Q: I'd like to follow a nanobody design round by round and guess each outcome. The target is an anti-sigma factor antagonist from an Acidobacteriota bacterium, possibly just one domain of it.
Target sequence: MGLQISIRESADVTILDLQGKATIGVDGDLLSVQLKKLVAKGVRKLLLNLEDVTQLDSSGISAVVGTYVSLSRQGGSLKLLCPGGRVHDVLRVIRLADFIPTFENETQALASFRPQGYAAKP
Starting nanobody sequence: QVQLVESGGGLVQAGDSLRLSCAASGLTISNAPMGWFRQAPGREREFVASIVGNRPTTYGTDSVKGRFAISRDNAKNTMYLQMNSLKPEDTAVYYCAAIARDSSGNWFLYWGQGTQVTVSS

Predicted structure:
């Protein structure tokens, strides 16, 4: 199997660690199924760790975007952890990193899930 | 094919108002997650406001909340950003974005071309 998925939790944030290729076929289907399962179980704060992803194609991107839509409609949040490298460059070229909050550092990503008040401070 | 076209930008004075429009074709905006973003020279694109289904409108920062209002007109398939009490720091290219399915059922993120807003003192 070209994609490995591990699940962690930090407070009320679910962290999904991906390793390998999130591409069309069995691996893209596996990612899509796992993401839908987490949302169905009531996960609402999801951090998707792309650090060890070597390839992300349109199928993998569609799974990520679809999960963003599902969580947003239910009052939740999907955020990305991508410290750099080829996958980060792809996310910037297609401008996905501009729309879905993307972080280089796990501590920053986790902190971003804290509620922002009426007058959120910079 | 999905297209988003921004309009309504321009050069204005501090304290003025502008209304930006994002006309959509190839998707029905009533169910699409949509948002406004802006990018000032030399800075990263930042979130301004979003509208998703029937959920409350989300705004990016204090300085925007209370001055800007996002809305949509489903009959015209158009999203709006009303910008009041404009300040020089609001100077940026403003982009609309939408998430929609293509004909194959895959989710895509679509961006408009941007419209320039310049606020002089």
């Amino acid at each position: 199997m070209g994609l490995q998925i591990s699940i962690r939790e930090s407070a009320d944030v679910t962290i999904l660690d991906l390793q390998g290729k999130a591409t069309i076929g069995v691996d893209g289907d596996l990612l899509s199924v796992q993401l839908k399962k987490l949302v169905a179980k009531g996960v609402r704060k999801l951090l998707l760790n792309l650090e060890d992803v070597t390839q992300l194609d349109s199928s993998g991107i569609s799974a990520v975007v679809g999960t963003y839509v599902s969580l947003s409609r239910q009052g939740g949040s999907l955020k990305l952890l991508c410290p750099g490298g080829r996958v980060h460059d792809v996310l910037r070229v297609i401008r996905l990193a501009d729309f879905i909050p993307t972080f280089e550092n796990e501590t920053q990503a986790l902190a971003s899930f804290r509620p922002q008040g009426y007058a959120a401070k910079p | 094919q999905v297209q988003l076209v921004e309009s309504g930008g321009g050069l204005v004075q501090a304290g003025d108002s502008l209304r930006l429009s994002c006309a959509a074709s190839g998707l029905t905006i009533s169910n699409a997650p949509m948002g406004w973003f802006r990018q000032a020279p030399g800075r990263e694109r930042e979130f301004v406001a979003s509208i998703v289904g029937n959920r409350p409108t989300t705004y990016g920062t204090d300085s925007v909340k209370g001055r800007f209002a996002i809305s949509r007109d489903n009959a015209k398939n158009t999203m709006y950003l009303q910008m009041n009490s404009l300040k020089p720091e609001d100077t940026a290219v403003y982009y609309c974005a939408a998430i929609a399915r293509d004909s194959s059922g895959n989710w895509f993120l679509y961006w408009g071309q941007g419209t320039q807003v310049t606020v002089s003192s």
Residues are counted straight along each chain, not by an antibody scheme. How does the starting design sit?

A: Mostly on target helices, with CDR3 at the centre. The binder's W107 packs on the target's V65, G66 and V69, and its backbone hydrogen-bonds to S62. The binder's I99 packs on V65, Y68, V69 and F99, while L109 reaches L96 and F99. On one side, CDR2 residues V52 and R55 rest on S72 and R73, and R55's side chain hydrogen-bonds to the backbone of S72. On the other side, the framework contributes F37 and W111 against F99, plus a salt bridge from E44 to the target's R92. One awkward spot is the binder's R45, which sits near R95, another positive charge. All of this, structures and outcomes alike, comes from computer prediction; no experiment has tested it.

Q: The first mutation is N106F, in CDR3. The old asparagine packs on the target's S62. Could N106F give the binder a tighter hold on the target?

A: Yes, a tighter hold is predicted, by a plain margin, so F106 joins the baseline. The phenylalanine packs on S58, S59 and S62, where asparagine reached only S62. Elsewhere, E44 gains a salt bridge with the target's K121. The likely reason is size: a larger side chain covers more of this serine-lined patch.

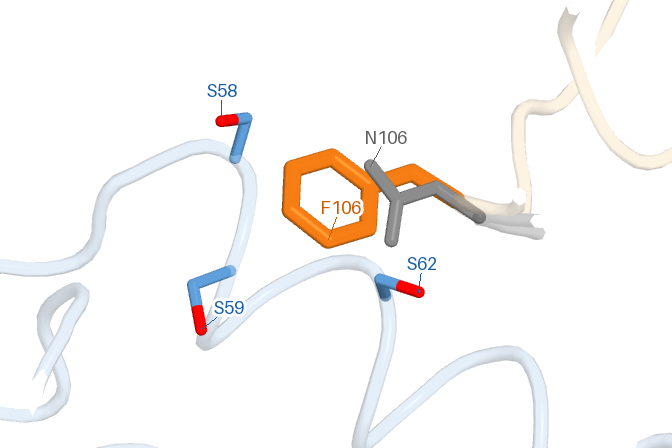
Close-up of N106F near target residues S58, S59 and S62, with the old side chain in gray, the new one in orange and the target in blue. Throughout, dashed lines are the polar contacts of just the one model drawn; some don't hold up in repeat predictions, and the text doesn't count them.

Q: Next, four mutations together: N31Q+P33V+W107Q+L109I. In the baseline, N31's backbone hydrogen-bonds to R73, P33 packs on V69, W107 covers S62, V65, G66 and V69, and L109 packs on L96 and F99. If they were adopted, would they be worth keeping for binding purposes?

A: No, predicted binding declines with them, and by a lot. The baseline stays as it was. The model can't settle on a placement for this variant, so there are no new contacts to read. Swapping a large aromatic for polar glutamine at 107 probably hurts on a surface containing two valines, but with four changes at once the blame can't be assigned.

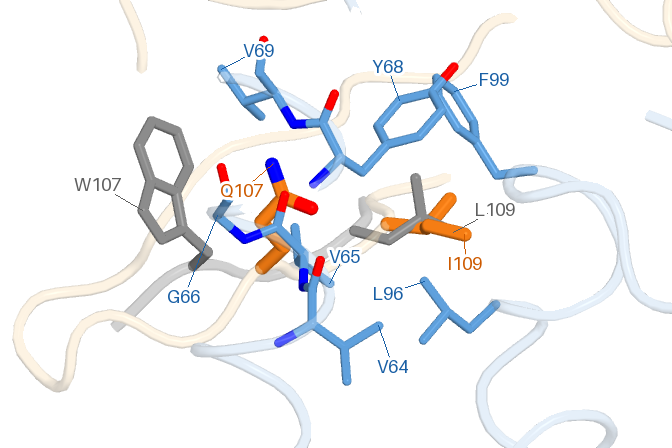
Close-up of W107Q and L109I, laid onto the earlier design's pose, near target residues V65, G66, V69, L96 and F99.

Q: Now R55E+W107V. R55 hydrogen-bonds to the backbone of the target's S72 and packs on S72, R73 and G75. W107 has the contacts you just heard. Relative to the baseline, is this variant a tighter or a looser binder of the target?

A: Looser, the prediction says, and by a large margin; neither mutation is carried forward. Again the model finds no placement it trusts. Valine is still hydrophobic but much smaller than tryptophan, so lost bulk is a plausible part of the problem. The charge reversal at 55 could matter just as much, and this round doesn't separate them.

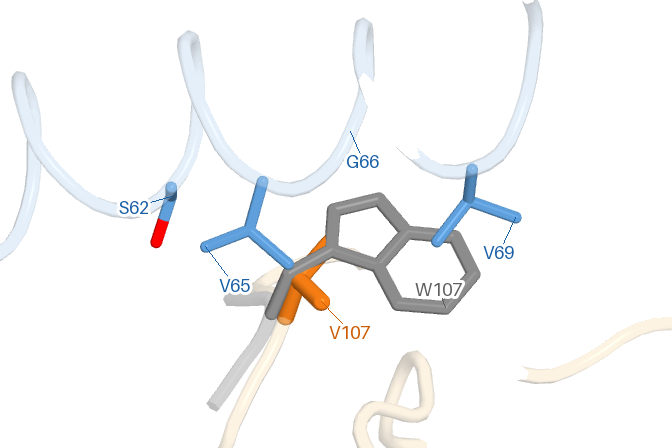
Close-up of W107V near target residues S62, V65, G66 and V69.

Q: What about W107S+L109S? Both are CDR3 positions, with W107 over S62, V65, G66 and V69, and L109 against L96 and F99. Is this variant a weaker or stronger partner for the target?

A: Weaker, it appears from the prediction, and far weaker. The baseline is unchanged. The modelled complex is too uncertain to give contacts. Two small, polar serines replace two large hydrophobic side chains, which probably strips the centre of the interface of its nonpolar cover. How much each one costs remains unknown.

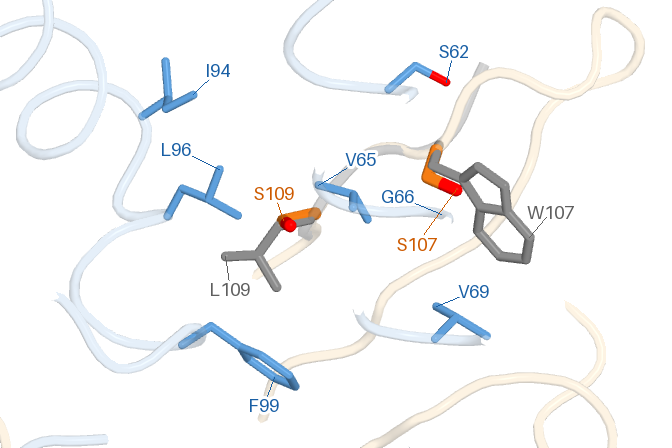
Close-up of W107S and L109S, laid onto the earlier design's pose, near target residues S62, V65, V69, L96 and F99.

Q: The next set is R55E+Y59T+A97D+F106Y. R55 holds S72, R73 and G75, A97 packs on F99, and F106 covers S58, S59 and S62. Y59 has no steady target contact. Is complex formation with the target favoured or disfavoured by this set?

A: Disfavoured, strongly, according to the prediction, so all four are dropped. No reliable pose emerges here either. An acidic side chain at 97 looks like a poor match for the target's aromatic F99, but that is only one candidate among four. In particular, this round can't tell us whether tyrosine at 106 is harmful by itself.

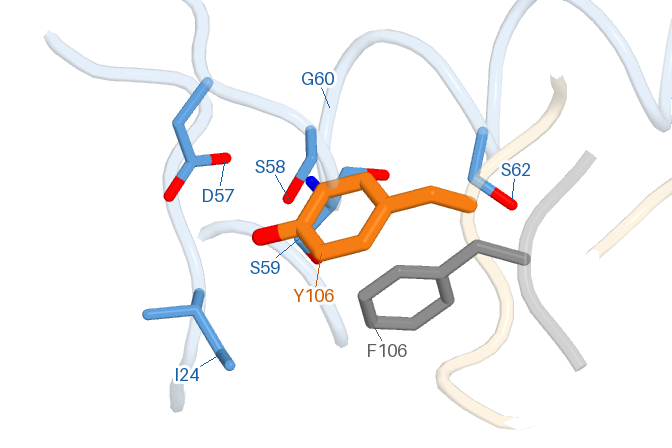
Close-up of F106Y, laid onto the earlier design's pose, near target residues S58, S59 and S62.

Q: Then N31D+T57R. N31 in CDR1 touches R73 through a backbone hydrogen bond, and T57 in CDR2 has no steady contact. Does this pair undermine what the baseline already does well against the target?

A: No, it is predicted to build on it, with a large gain. Both mutations enter the baseline. D31 now packs on the target's R73 and forms a salt bridge with it, while R57 packs on S72 and its side chain hydrogen-bonds to the backbone of G76. There are losses too: E44's bridge to K121, R45's packing on D98 and R55's packing on S72. The new contacts probably outweigh them, with an acid meeting a basic residue at 31, though the pair was never split.

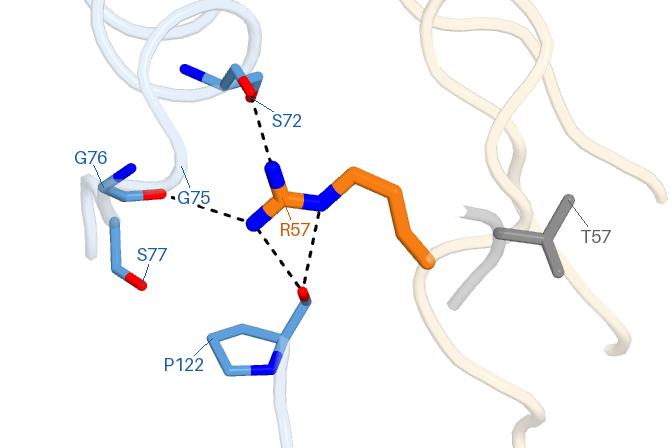
Close-up of T57R near target residues S72, G75, G76, S77 and P122.

Q: Now S30Q+T58F. S30 has no steady contact, and T58 only grazes the target's K121 and P122. Could this pair give the binder a tighter hold on the target?

A: No, a much looser hold is predicted, and the baseline stands. Q30 still finds no steady partner, and F58 merely brushes A120. The binder shifts on the surface: R57 no longer packs on S72, nor I99 on V69, although L109 gains packing on R95. A bulky phenylalanine at 58 may not fit the existing pose, but S30Q changed alongside it, so that is tentative.

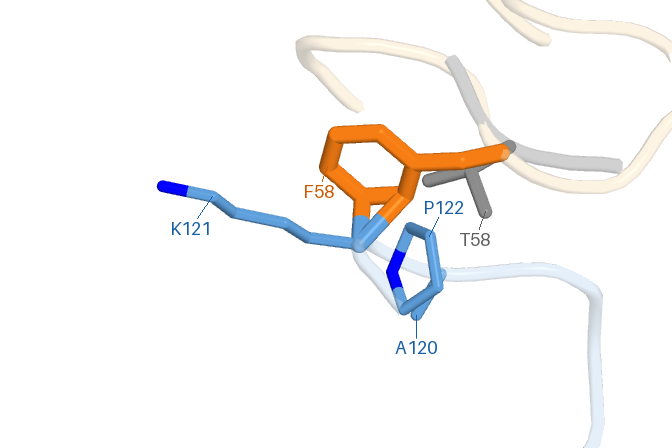
Close-up of T58F near target residues A120, K121 and P122.

Q: Next is I99L+F106Q. I99 packs on V65, Y68, V69 and F99, and F106 on S58, S59 and S62. If the pair were adopted, would it be worth keeping for binding purposes?

A: No, predicted binding declines with it, plainly though not drastically. The baseline keeps I99 and F106. L99 now packs only on V65 and F99, and Q106 makes just light contact with the three serines. The pose moves as well: R45 escapes its close approach to R95 and hydrogen-bonds to it through its backbone, but V52 loses R73 and R57 loses S72. The thinner packing at 99 and 106 is the likeliest cost.

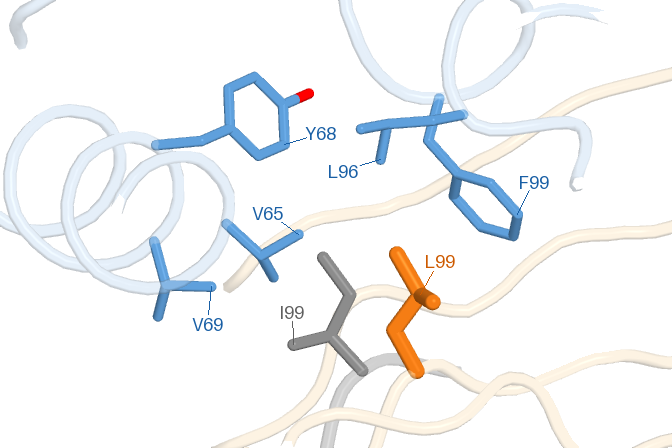
Close-up of I99L near target residues V65, Y68, V69, L96 and F99.

Q: The same two mutations return with company: P33G+I99L+R101E+F106Q. P33 packs on Y68, V69 and F99, I99 and F106 have the contacts just described, and R101 has no steady contact. Relative to the baseline, is this variant a tighter or a looser binder of the target?

A: Tighter, by a plain margin in the prediction, and all four are carried forward. L99 now packs on all of V65, Y68, V69 and F99, and Q106's side chain hydrogen-bonds to S62. G33 only skims V69 and F99, and E101 stays clear of the target. The pose shifts, giving E44 salt bridges with both R92 and R95. Since I99L+F106Q did worse without them, P33G, R101E or both seem to change the setting. Glycine's small size may leave room for the shift, but the contacts don't settle which mutation matters.

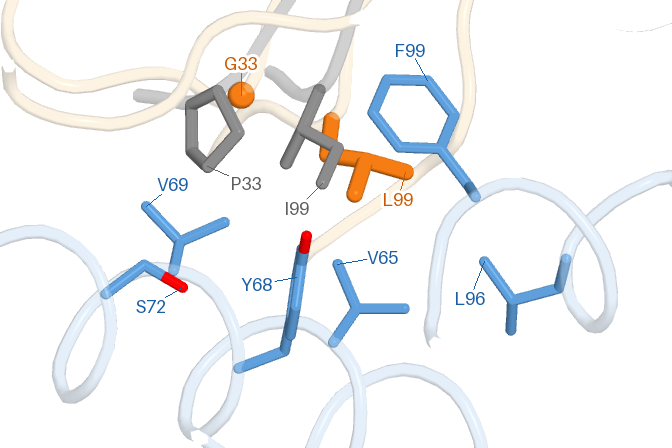
Close-up of P33G and I99L near target residues V65, Y68, V69, S72, L96 and F99.

Q: Now Y59F+L99S. Y59 makes no steady contact, while L99 packs on V65, Y68, V69 and F99. Is this variant a weaker or stronger partner for the target?

A: Weaker, it appears from the prediction, and by a wide margin. L99 and Y59 stay in the baseline. The model gives no dependable arrangement of the two proteins. Serine is small and polar, so it probably can't replace leucine's cover over those hydrophobic residues, though Y59F may also contribute.

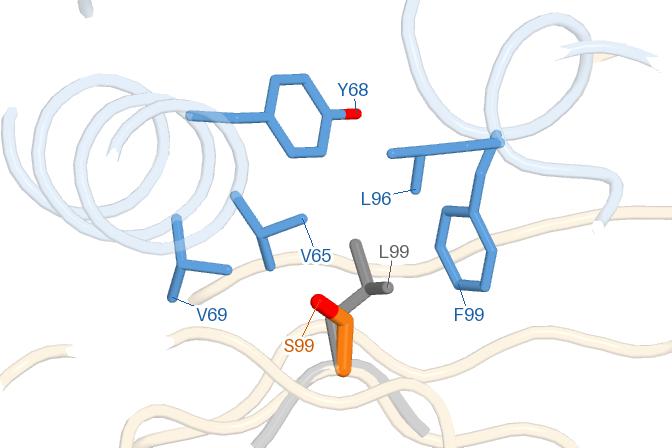
Close-up of L99S, laid onto the earlier design's pose, near target residues V65, Y68, V69, L96 and F99.

Q: Then P56V+F108H, at two positions with no steady target contact. Is complex formation with the target favoured or disfavoured by this pair?

A: Favoured, to a plain degree, in the prediction. V56 and H108 join the baseline. Neither touches the target steadily even now. What changes is nearby: Q106's side chain exchanges its hydrogen bond with S62 for one to the backbone of S58, and it now packs on S62. The contacts don't really explain the gain; any effect would have to be indirect.

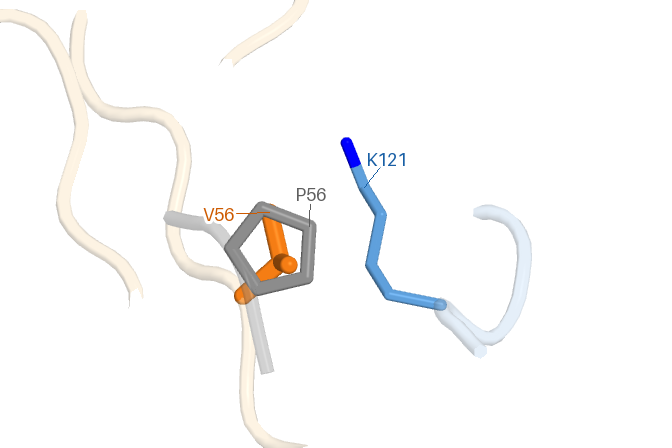
Close-up of P56V near target residue K121.

Q: Next come G33S+V56W+W107N+L109F. G33 skims V69 and F99, V56 touches nothing steadily, W107 covers S62, V65, G66 and V69, and L109 packs on F99. Does this set undermine what the baseline already does well against the target?

A: Yes, it is predicted to undermine it severely, so none of the four is kept. The model offers no firm pose. Asparagine is smaller and more polar than tryptophan, a likely handicap at 107, but the other three changes could share the blame.

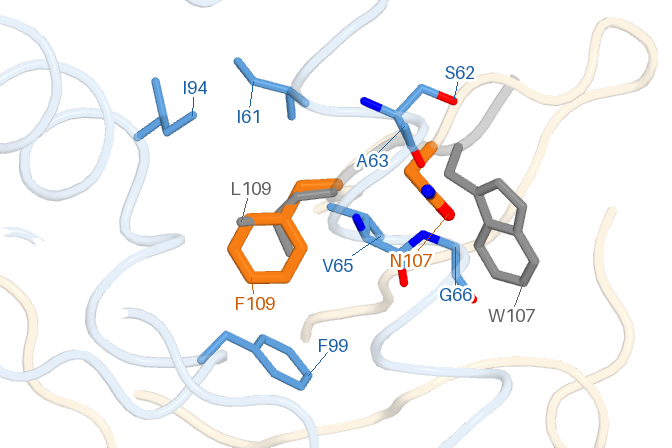
Close-up of W107N and L109F, laid onto the earlier design's pose, near target residues S62, V65, G66, I94 and F99.

Q: A single mutation now: V52Q, in CDR2. The valine packs on the target's V69 and S72. Could V52Q give the binder a tighter hold on the target?

A: No, a far looser hold is predicted, and V52 stays. Q52 keeps S72 and picks up Y68, but loses V69. D31 also stops packing on R73, and Q106 loses its hydrogen bond to the backbone of S58. Because this mutation is alone, the drop belongs to it. Polar glutamine is probably a worse neighbour for V69 than valine.

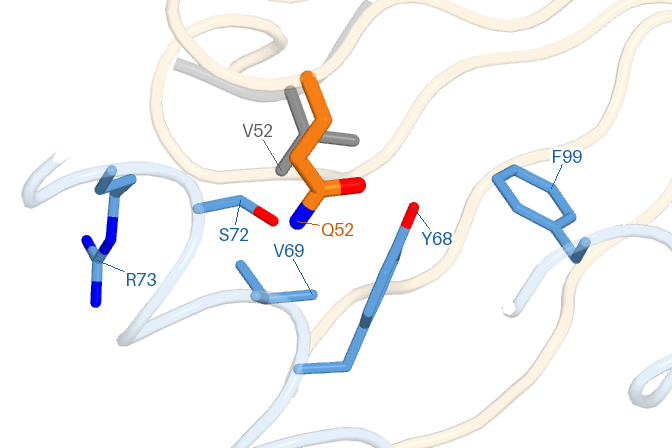
Close-up of V52Q near target residues Y68, V69, S72, R73 and F99.

Q: Another single one: G105E. The glycine, in CDR3, only just meets S62. If G105E were adopted, would it be worth keeping for binding purposes?

A: Not especially; predicted binding barely changes, so the baseline keeps its glycine. E105 meets S62 as lightly as before. Q106 loses both its hydrogen bond to the backbone of S58 and its packing on S62, yet the prediction hardly moves. Those contacts may therefore count for little, at least in this setting.

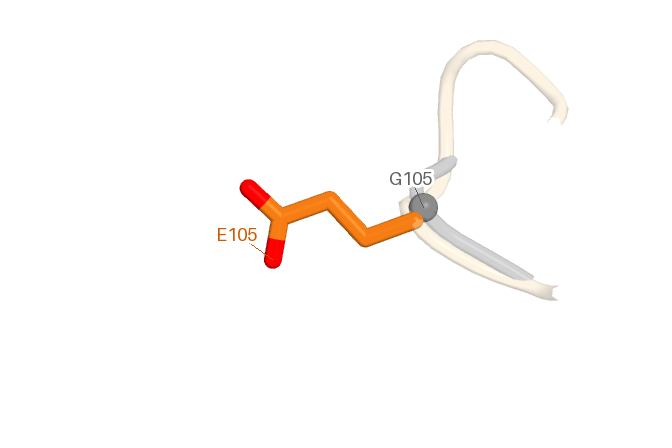
Close-up of G105E, with no target residue close enough to be drawn.

Q: Now G53E+G105A. G53 lies lightly against S72 and R73, and G105 against S62. Relative to the baseline, is this variant a tighter or a looser binder of the target?

A: Looser, by a large margin in the prediction, and both glycines stay. E53 does form a salt bridge with the target's R73 and packs on it, while A105 changes little. But D31 loses its packing on R73, F37 its packing on R95, and R45 its backbone hydrogen bond to R95. Perhaps two acids now compete for one arginine. Either way, a new salt bridge doesn't guarantee a better prediction.

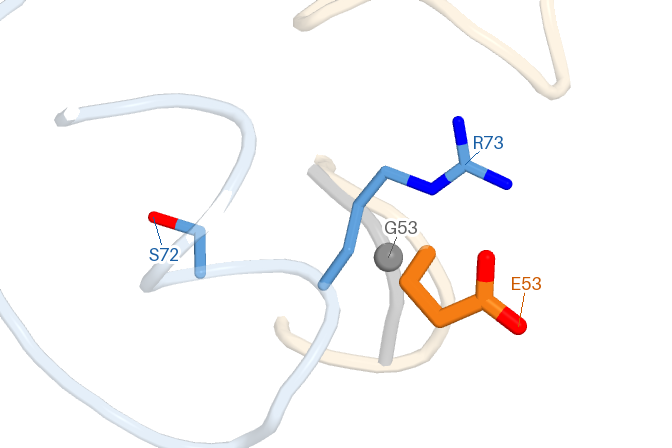
Close-up of G53E near target residues S72 and R73.

Q: And A97I+L99I? A97 lightly touches F99, while L99 packs on V65, Y68, V69 and F99. Is this variant a weaker or stronger partner for the target?

A: Weaker, it appears from the prediction, by a plain but not a large margin. A97 and L99 remain. I97 packs on F99 and V52 gains it too, but I99 loses Y68, L109 loses F99, and two hydrogen bonds go: R45's to R95 and Q106's to S58. The extra bulk at 97 may disturb its neighbours, though the two mutations can't be separated.

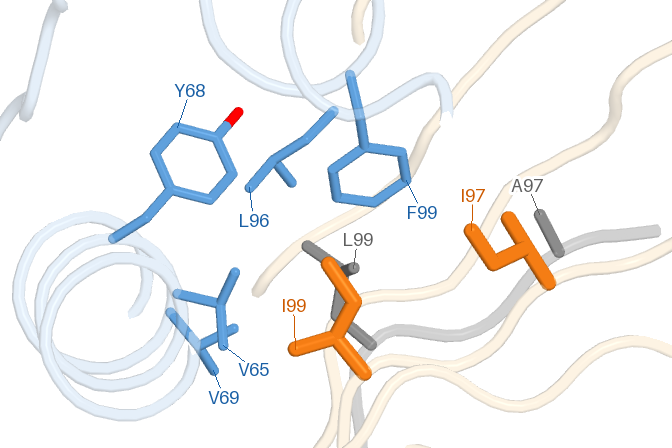
Close-up of A97I and L99I near target residues V65, Y68, V69, L96 and F99.

Q: So which design finishes on top?

A: The baseline as it stood after P56V+F108H. Compared with the start it carries N31D, P33G, P56V, T57R, I99L, R101E, N106Q and F108H, and its predicted binding is far better.
Final nanobody sequence: QVQLVESGGGLVQAGDSLRLSCAASGLTISDAGMGWFRQAPGREREFVASIVGNRVRTYGTDSVKGRFAISRDNAKNTMYLQMNSLKPEDTAVYYCAALAEDSSGQWHLYWGQGTQVTVSS

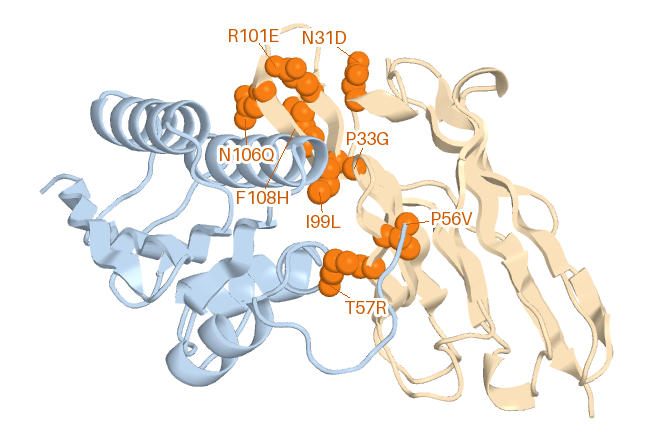
The whole final complex, with the target in pale blue, the binder in pale orange and the side chains that differ from the start as orange spheres.

Q: What does this target want from a binder, then?

A: The predictions favor a hydrophobic centre with charged and polar contacts around it. At 107, keep tryptophan over S62, V65, G66 and V69: glutamine, valine, serine and asparagine all sit in variants that fall far behind, though always with other changes. At 99, a bulky aliphatic side chain suits V65, Y68, V69 and F99. Both isoleucine and leucine appear in good designs, depending on their surroundings, while serine appears only in a poor one. At 52, valine is clearly preferred to glutamine, tested alone. L109 packs on F99 in the final design, but its replacements always came with changes at 107, so its own weight is unknown.

Around that centre, the target's arginines invite acids: D31 pairs with R73, and E44 with R92 and R95. R57 hydrogen-bonds to the backbone of F99 in the final pose, and R55 to the backbones of G75 and G76. R55E appears only in failing sets, so keeping arginine there is the cautious choice. Position 106 is flexible: phenylalanine beats asparagine on its own, and glutamine works in the final setting.

What the predictions advise against is small or polar replacements in the hydrophobic centre, and a second acid at 53 crowding R73, though G53E was never tried alone. They also suggest judging mutations in context, since I99L+F106Q loses ground in one round and belongs to a winning set in the next.